# Mutating a nanobody against a bacterial EF-hand protein

The target, a bacterial EF-hand domain-containing protein or one domain of it: MGAKENILRDIHTLITTKFATTEEAFLNFDKDKDGALNKDEIKDLLKEAGVNGFIRGMVAGEMLKGYDKSGDDTINKQEFNIAISELKRDY

The starting nanobody: QVQLQESGGGLVQPGGSLRLSCAASGSIASENARGWYRQTPGNQRELVATIDSDGTTEYADSLKGRFTISRENAENTVYLQMNSLKPEDTAIYYCKYSQLTPNWEPLDYWGQGTQVTVSS

Backbone model:
Amino acid sequence: MGAKENILRDIHTLITTKFATTEEAFLNFDKDKDGALNKDEIKDLLKEAGVNGFIRGMVAGEMLKGYDKSGDDTINKQEFNIAISELKRDY
Amino acid sequence: QVQLQESGGGLVQPGGSLRLSCAASGSIASENARGWYRQTPGNQRELVATIDSDGTTEYADSLKGRFTISRENAENTVYLQMNSLKPEDTAIYYCKYSQLTPNWEPLDYWGQGTQVTVSS
Repeated sequence: MGAKENILRDIHTLITTKFATTEEAFLNFDKDKDGALNKDEIKDLLKEAGVNGFIRGMVAGEMLKGYDKSGDDTINKQEFNIAISELKRDY
Repeated sequence: QVQLQESGGGLVQPGGSLRLSCAASGSIASENARGWYRQTPGNQRELVATIDSDGTTEYADSLKGRFTISRENAENTVYLQMNSLKPEDTAIYYCKYSQLTPNWEPLDYWGQGTQVTVSS
């Protein structure tokens, strides 16, 4: 199992064990309540998921590349929901 | 593959300044972290400073305030401004680039090193 799969599993575990719903998790990390997670807020999520501080910024950037369909350098609520549902595999 | 070219080292008097540069070429990922390390004979390389992909910096505690790391993404370059140099700063200085594989595993690249000598 590669590092990406481990990190994505840890994110899924965080979302499903610490929060009652995906929406609750999103609102927890959307600190300015603008309906989108910026790179810094994604880094906070990664920190809560246990991602190493040295790679955290690079991982956040890769997550934006993969999930930011609108191209505005944020992950909105719809993109977040899609990303979490895609993480539902044998984790 | 990433190739690193360091420059800017040399001989300087105590209290002087030097600016090190490290330019990267090759397959450079858009998200990368950069750093400077130094090594004296008989010792392991030690961290000097790092700058992550969004510009957040960290410094070795003993060097805080004298050294400044910065990066230029368009030129794939990282800099180390060294001020108030002391003889104990004499070392070979190495730049490091780190990026992620498609599986998010770290890949580290090192330069050949550039000599900095601070002597009275």

The site was mostly helical, with the target's hydrophobic Ile7, Leu8, Phe54, Met58, Val59 and Met63 alongside its charged Lys39 and Lys43. The nanobody approached it with all three binding loops, CDR1, CDR2 and CDR3.

Nothing was measured in a lab: every structure was predicted, and every outcome judged by computation. Residues are numbered sequentially along each chain, not by an antibody scheme. All mutations were in the binder, and each variant was built on and compared with the best so far, the working design.

## Around the target's Met58 and N-terminus

The first mutation, p.Leu100Phe, replaced a CDR3 leucine that rested against the target's Met58 and Val59. Carrying it, the binder was predicted to attach about as firmly as before, so leucine stayed. The ring kept both contacts and also reached the target's Ile55 and Glu62, suggesting room for extra bulk but little reward for it.

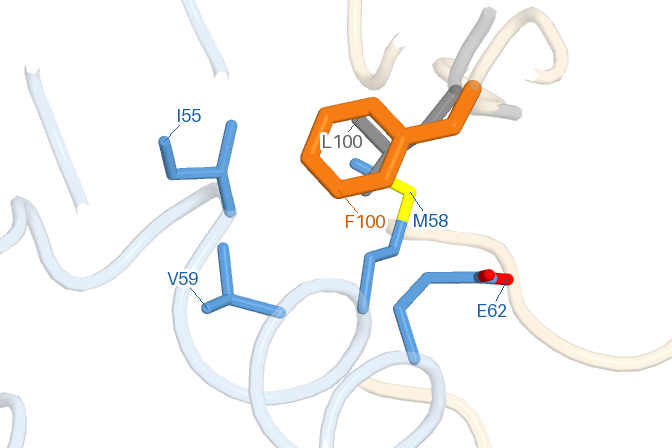
The p.Leu100Phe mutation, with the old side chain in gray, the new one in orange, and the target's Ile55, Met58, Val59 and Glu62 in blue. In every panel, a dashed line is a polar contact in that particular model; some don't hold up in repeat predictions, and the text doesn't count them.

In CDR1, p.Ala33Ser added a hydroxyl to an alanine lying against the target's Phe54 and Met58. This variant was modelled to bind about as strongly as the working design and was set aside. Serine retained only the Met58 contact, a loss the interface apparently tolerated.

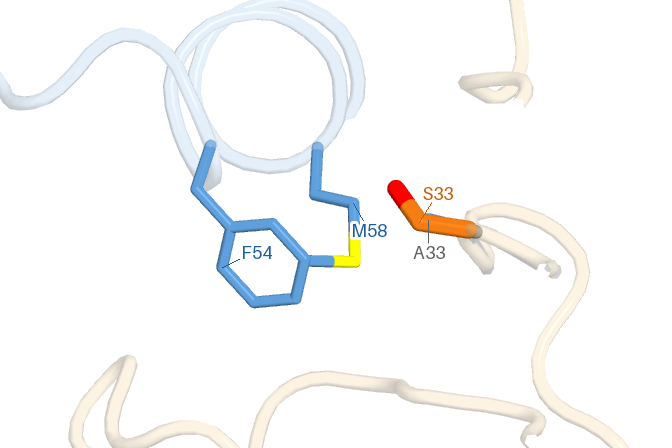
The p.Ala33Ser mutation beside the target's Phe54 and Met58.

Next, p.Glu105Asp shortened a CDR3 residue that grazed the target's Gly2 and Ala3. In the model, the binder became no more or less sticky, and glutamate remained. Aspartate formed a hydrogen bond to the backbone of the target's Ala3, perhaps worth little in competition with water.

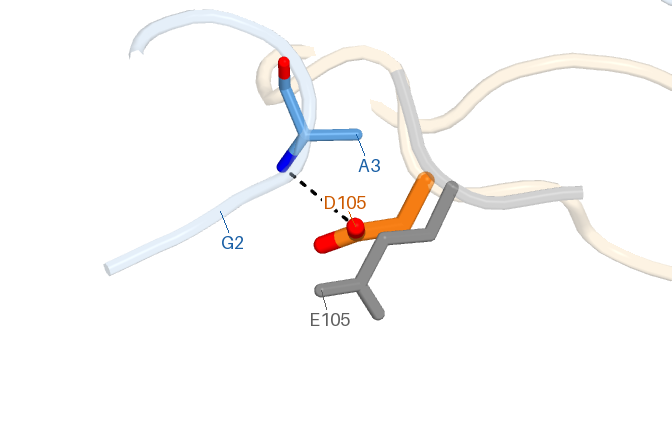
The p.Glu105Asp mutation near the target's Gly2 and Ala3.

## CDR1 and its surroundings

The mutation p.Glu31Asp trimmed a side chain that formed a salt bridge with the target's Lys39 and leaned on its Met58 and Gly61. Predicted binding improved, and this became the working design. Aspartate kept the Met58 contact but lost the bridge and sat near the target's similarly charged Glu62, so the contacts did not explain the gain.

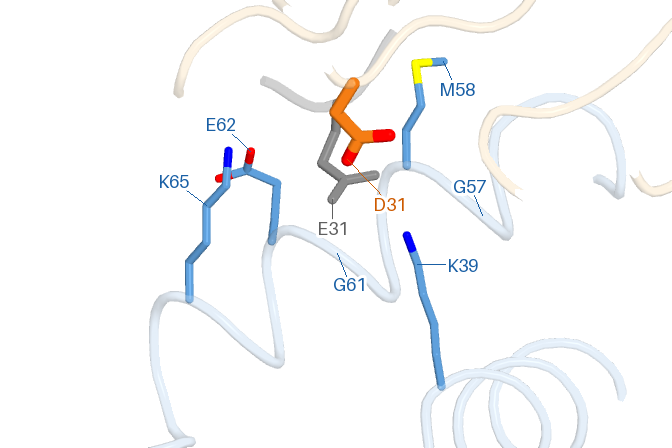
The p.Glu31Asp mutation among the target's Lys39, Met58, Gly61 and Glu62.

One variant combined p.Ser30Arg, p.Ala33Val and, in CDR3, p.Ser98Thr. Ser30 had no stable partner, Ala33 touched the target's Phe54 and Met58, and Ser98 touched that same phenylalanine. With these mutations the binder was predicted to attach more firmly, and all three were carried forward.

Val33 and Thr98 each met both hydrophobic residues, while Arg30 brushed the target's Lys65. Elsewhere, the binder's Asp31 gained a salt bridge to the target's Lys39, and its Pro106 settled against the target's Ile55. The binder's Thr50 left the target's Phe54, and the binder's Asp52 and Thr56 lost their polar bonds to the target's Lys43. The added methyl groups may have covered the hydrophobic patch better, but no single mutation could be credited.

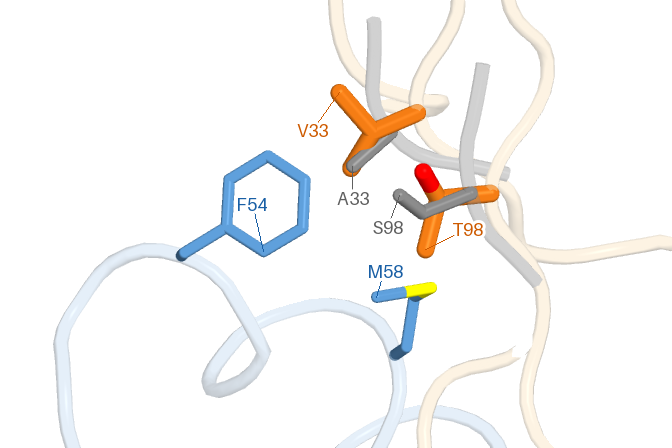
The p.Ala33Val and p.Ser98Thr mutations with the target's Phe54 and Met58.

The mutation p.Ala29Ser altered a residue with no lasting target contact. The variant was expected to bind about as strongly as the working design and was not kept. Serine found no partner either, and a new hydrogen bond from the binder's Ser53 to the target's Lys39 seemed to add little.

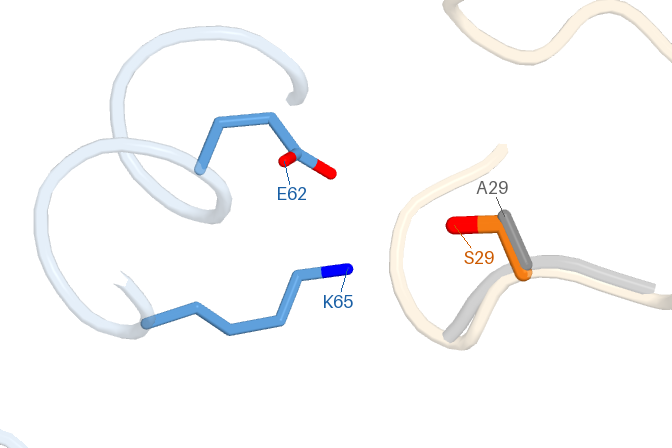
The p.Ala29Ser mutation with the target's Glu62 and Lys65.

Two reversions, p.Arg30Ser and p.Asp31Glu, came with p.Pro102Arg in CDR3. Arg30 had skimmed the target's Lys65, Asp31 had engaged the target's Lys39 and Gly61, and Pro102 had just reached the target's Lys4. Together they left modelled stickiness about the same, and none was adopted.

Ser30 hydrogen-bonded to the target's Lys65, Glu31 kept aspartate's partners and added the target's Met58, and Arg102 stayed peripheral. Aspartate's earlier advantage may have depended on its neighbours, or been offset here by the other mutations.

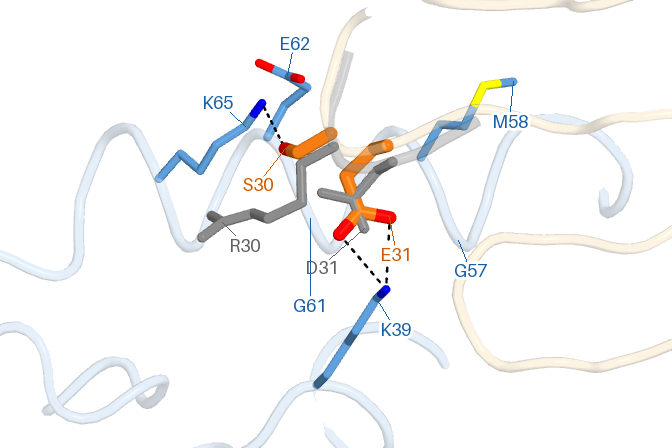
The p.Asp31Glu and p.Arg30Ser mutations near the target's Lys39, Met58, Gly61 and Lys65.

Then p.Arg34Met removed a positive charge from a residue that had no regular contact with the target. Computed binding improved, and Met34 joined the working design. Methionine made no steady contact either, but the binder's Asp54 no longer sat close to the target's Asp40, and the binder's Pro106 left the target's Ile55. An indirect effect, such as a loop shift easing repulsion between the aspartates, was plausible but unproven.

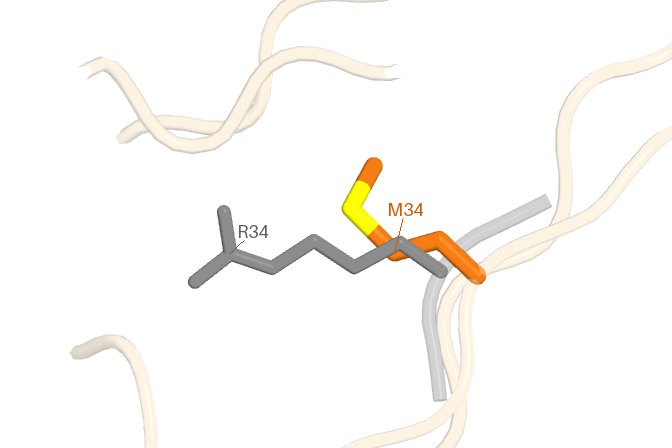
The p.Arg34Met mutation, with no target residue near enough to be drawn.

## The hydrophobic patch and its rim

The mutation p.Glu105Gln neutralized a residue that by now lay against the target's Ala3 and hydrogen-bonded to its backbone. Carrying it, the binder was predicted to hold with similar firmness, so glutamate stayed. Glutamine kept the packing without the bond, which suggested that neither bond nor charge mattered much.

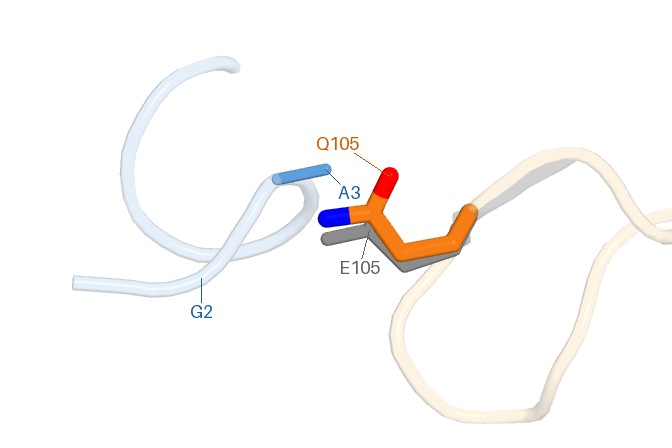
The p.Glu105Gln mutation beside the target's Gly2 and Ala3.

With p.Thr98Trp, a large aromatic replaced the threonine nestled against the target's Phe54 and Met58. The variant was predicted to bind less strongly than the working design and was dropped. Tryptophan touched only Phe54, probably because it was too bulky for a space that accommodated serine or threonine.

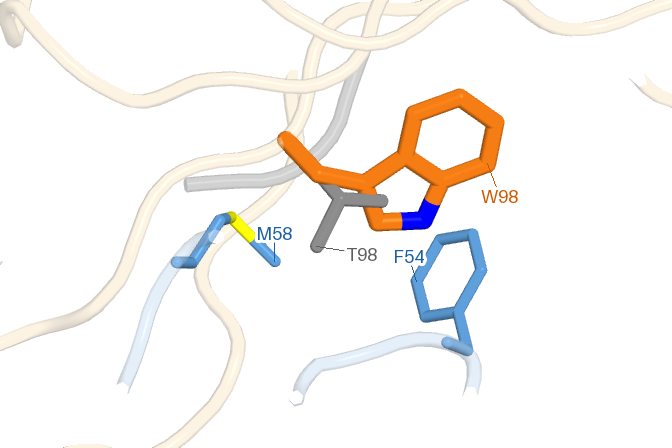
The p.Thr98Trp mutation with the target's Phe54 and Met58.

Back in CDR1, p.Arg30Ala removed an arginine that now formed a salt bridge with the target's Asp73. In the model, the binder was about as sticky as before, and arginine was retained. Alanine had no stable contact, so the bridge appeared dispensable, as salt bridges exposed to water often are.

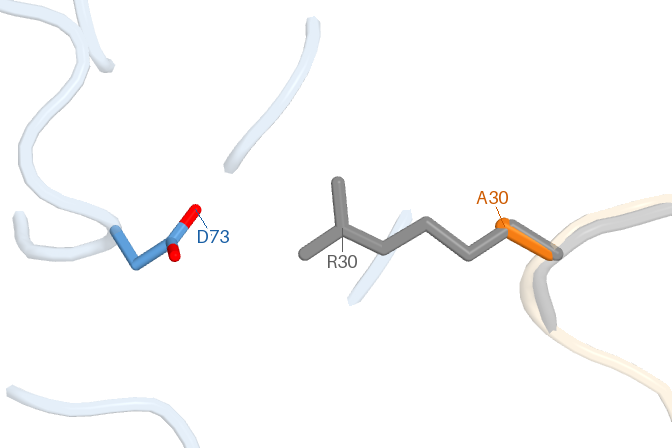
The p.Arg30Ala mutation and the target's Asp73.

The mutation p.Pro102Ala replaced the CDR3 proline that lightly touched the target's Lys4. Predicted binding was essentially unaffected, and proline stayed. Alanine made the same glancing contact, suggesting that the loop did not rely on proline's rigidity.

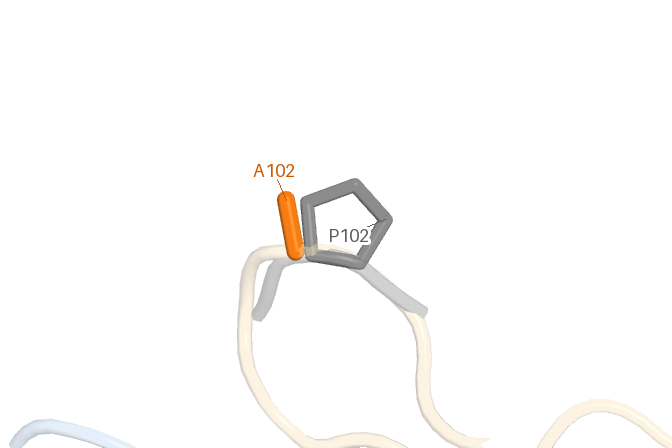
The p.Pro102Ala mutation, with no target residue close enough to show.

Next, p.Leu100Asp put a charge in place of the leucine on the target's Met58 and Val59. With it, the binder was expected to attach far less firmly, and it was discarded. No reliable bound arrangement emerged, so new contacts could not be read. The likely cost was stripping water from a carboxylate against a greasy surface that accepted leucine and phenylalanine.

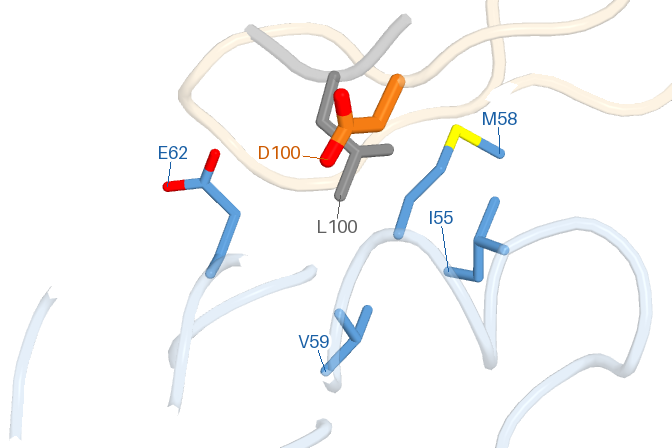
The p.Leu100Asp mutation with the target's Ile55, Met58, Val59 and Glu62.

## The target's lysines and the CDR3 face

In CDR2, p.Asp52Ser changed a residue only marginally in touch with the target's Lys43 and Gly57. The variant was modelled to bind about as well as the working design and was not adopted. Serine had no lasting contact, implying that the aspartate contributed little. Elsewhere, the binder's Asp31 neared the target's like-charged Glu62, the binder's Leu100 reached the target's Ile55, and the binder's Asp54 stopped leaning on the target's Lys39.

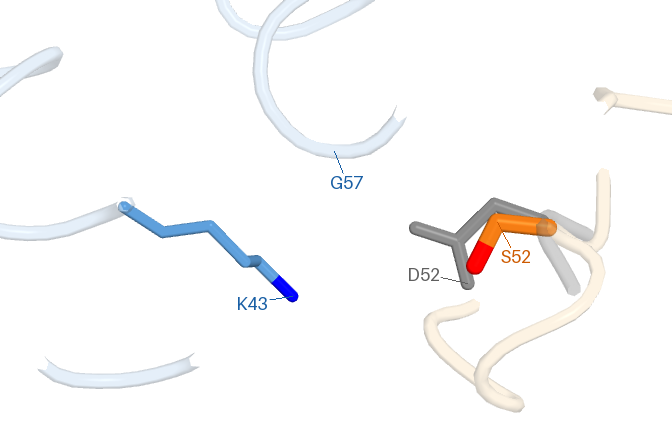
The p.Asp52Ser mutation near the target's Lys43 and Gly57.

Another variant combined p.Asn32Gly, p.Asn103Ser and p.Trp104Gly. Asn32 had grazed the target's Met58, and Asn103 had shared a backbone-to-backbone hydrogen bond with the target's Lys4. Trp104 had spread across the target's Lys4, Ile7, Leu8, Val59, Glu62 and Met63.

The combination made the binder far less sticky in the model and was rejected. The complex could not be placed with confidence. Losing tryptophan's broad hydrophobic surface was a plausible cause, but it was never tested alone, and the new glycines may also have loosened the loops.

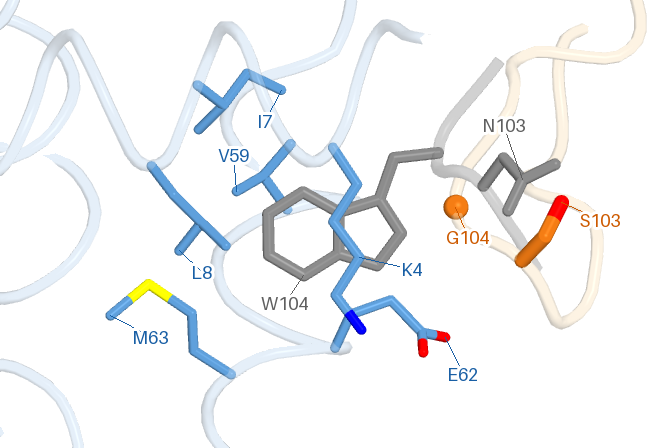
The p.Trp104Gly and p.Asn103Ser mutations with the target's Lys4, Ile7, Leu8, Val59, Glu62 and Met63.

Three aspartates changed together in p.Asp31Ile, p.Asp52Asn and p.Asp54Glu. Asp31 had paired with the target's Lys39 and touched its Met58, Asp52 had brushed the target's Lys43 and Gly57, and Asp54 had formed salt bridges to both lysines. Predicted binding was severely compromised, so the aspartates stayed.

Ile31 lay against the target's Met58, Gly61 and Glu62, Asn52 had no steady partner, and Glu54 bridged only to the target's Lys39. The binder's Arg30 also lost the target's Asp73, while the binder's Leu100 gained the target's Ile55. Lost charge pairing probably outweighed the added packing, though the mutations' effects could not be separated.

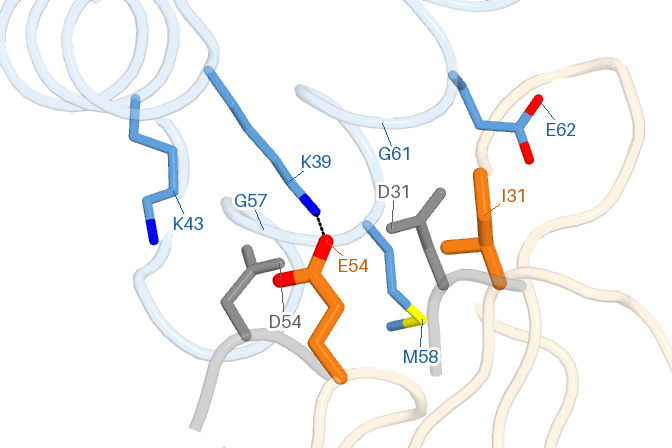
The p.Asp31Ile and p.Asp54Glu mutations among the target's Lys39, Lys43, Met58, Gly61 and Glu62.

The mutation p.Gln99Lys added a charge at a CDR3 position that scarcely reached the target's Met58. Carrying it, the binder was predicted to attach about equally firmly, and glutamine remained. Lysine made the same faint contact, presumably leaving its charge in water.

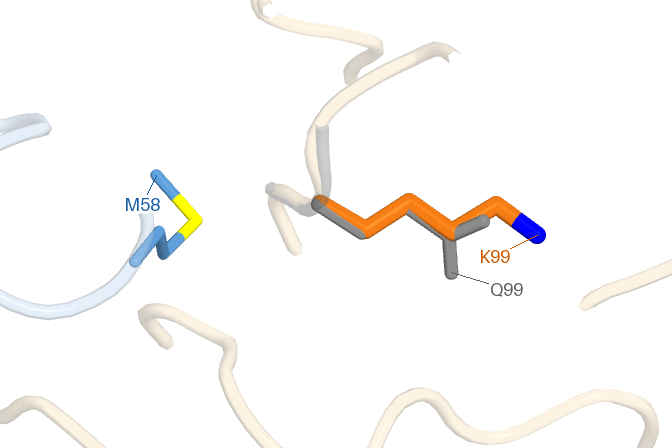
The p.Gln99Lys mutation beside the target's Met58.

One residue along, p.Leu100Glu replaced the leucine covering the target's Met58 and Val59. The variant was predicted to bind far less strongly than the working design and was dropped. As with aspartate, no dependable complex emerged, suggesting that a longer side chain could not make a negative charge suit this patch.

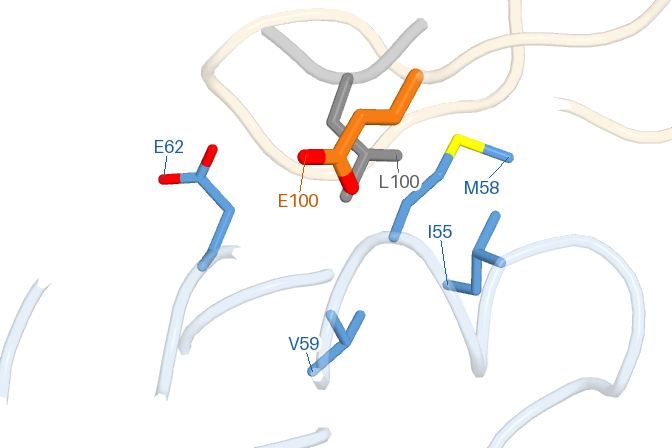
The p.Leu100Glu mutation with the target's Ile55, Met58, Val59 and Glu62.

The mutation p.Asp52Gly removed the side chain that skimmed the target's Lys43 and Gly57. Modelled stickiness hardly changed, and aspartate stayed. Glycine had no stable contact, again suggesting a minor role for this position. The binder's Thr56 gained a hydrogen bond to the target's Lys43, while the binder's Asp31 and Asp54 changed contacts as they had in the p.Asp52Ser variant.

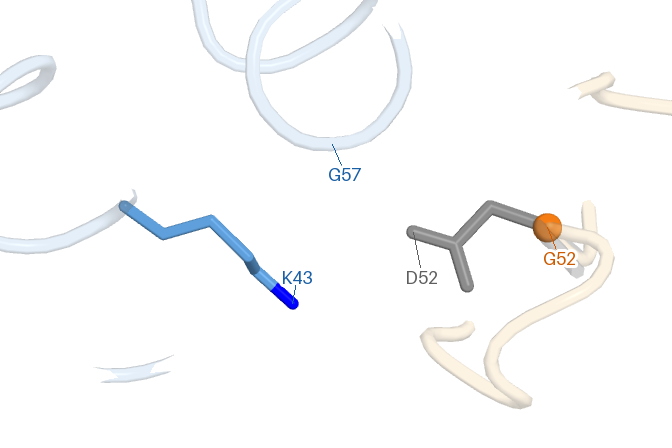
The p.Asp52Gly mutation near the target's Lys43 and Gly57.

## The whole interface

The best design carried p.Ser30Arg, p.Glu31Asp, p.Ala33Val, p.Arg34Met and p.Ser98Thr. It was predicted to bind far better than the starting nanobody, with moderate confidence in the modelled interface.

Its sequence: QVQLQESGGGLVQPGGSLRLSCAASGSIARDNVMGWYRQTPGNQRELVATIDSDGTTEYADSLKGRFTISRENAENTVYLQMNSLKPEDTAIYYCKYTQLTPNWEPLDYWGQGTQVTVSS

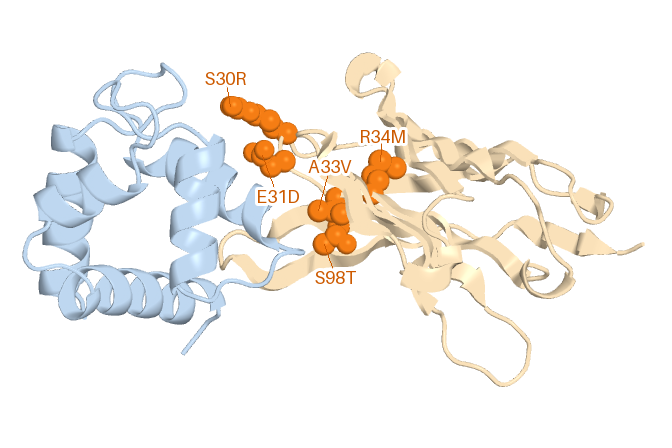
The final complex, with the target in pale blue, the binder in pale orange, and side chains that differ from the start as orange spheres.

The predictions favored a hydrophobic centre. The binder's Leu100 covered the target's Met58 and Val59, where phenylalanine served about as well, and the binder's Trp104 spanned the surface from the target's Ile7 and Leu8 to its Met63. Compact side chains at binder positions 33 and 98, valine and threonine in the best design, suited the target's Phe54 and Met58.

Beside that centre, they favored acidic residues, the binder's Asp31 and Asp54, facing the target's Lys39 and Lys43. Methionine was preferred to arginine at binder position 34, apparently for indirect reasons. Binder positions 29, 30, 52, 99, 102 and 105 tolerated the substitutions tried singly.

The changes to avoid, by these predictions, were a negative charge at binder position 100, tryptophan's bulk at 98, and combinations that stripped away Trp104 or broke up the salt bridges to the target's lysines.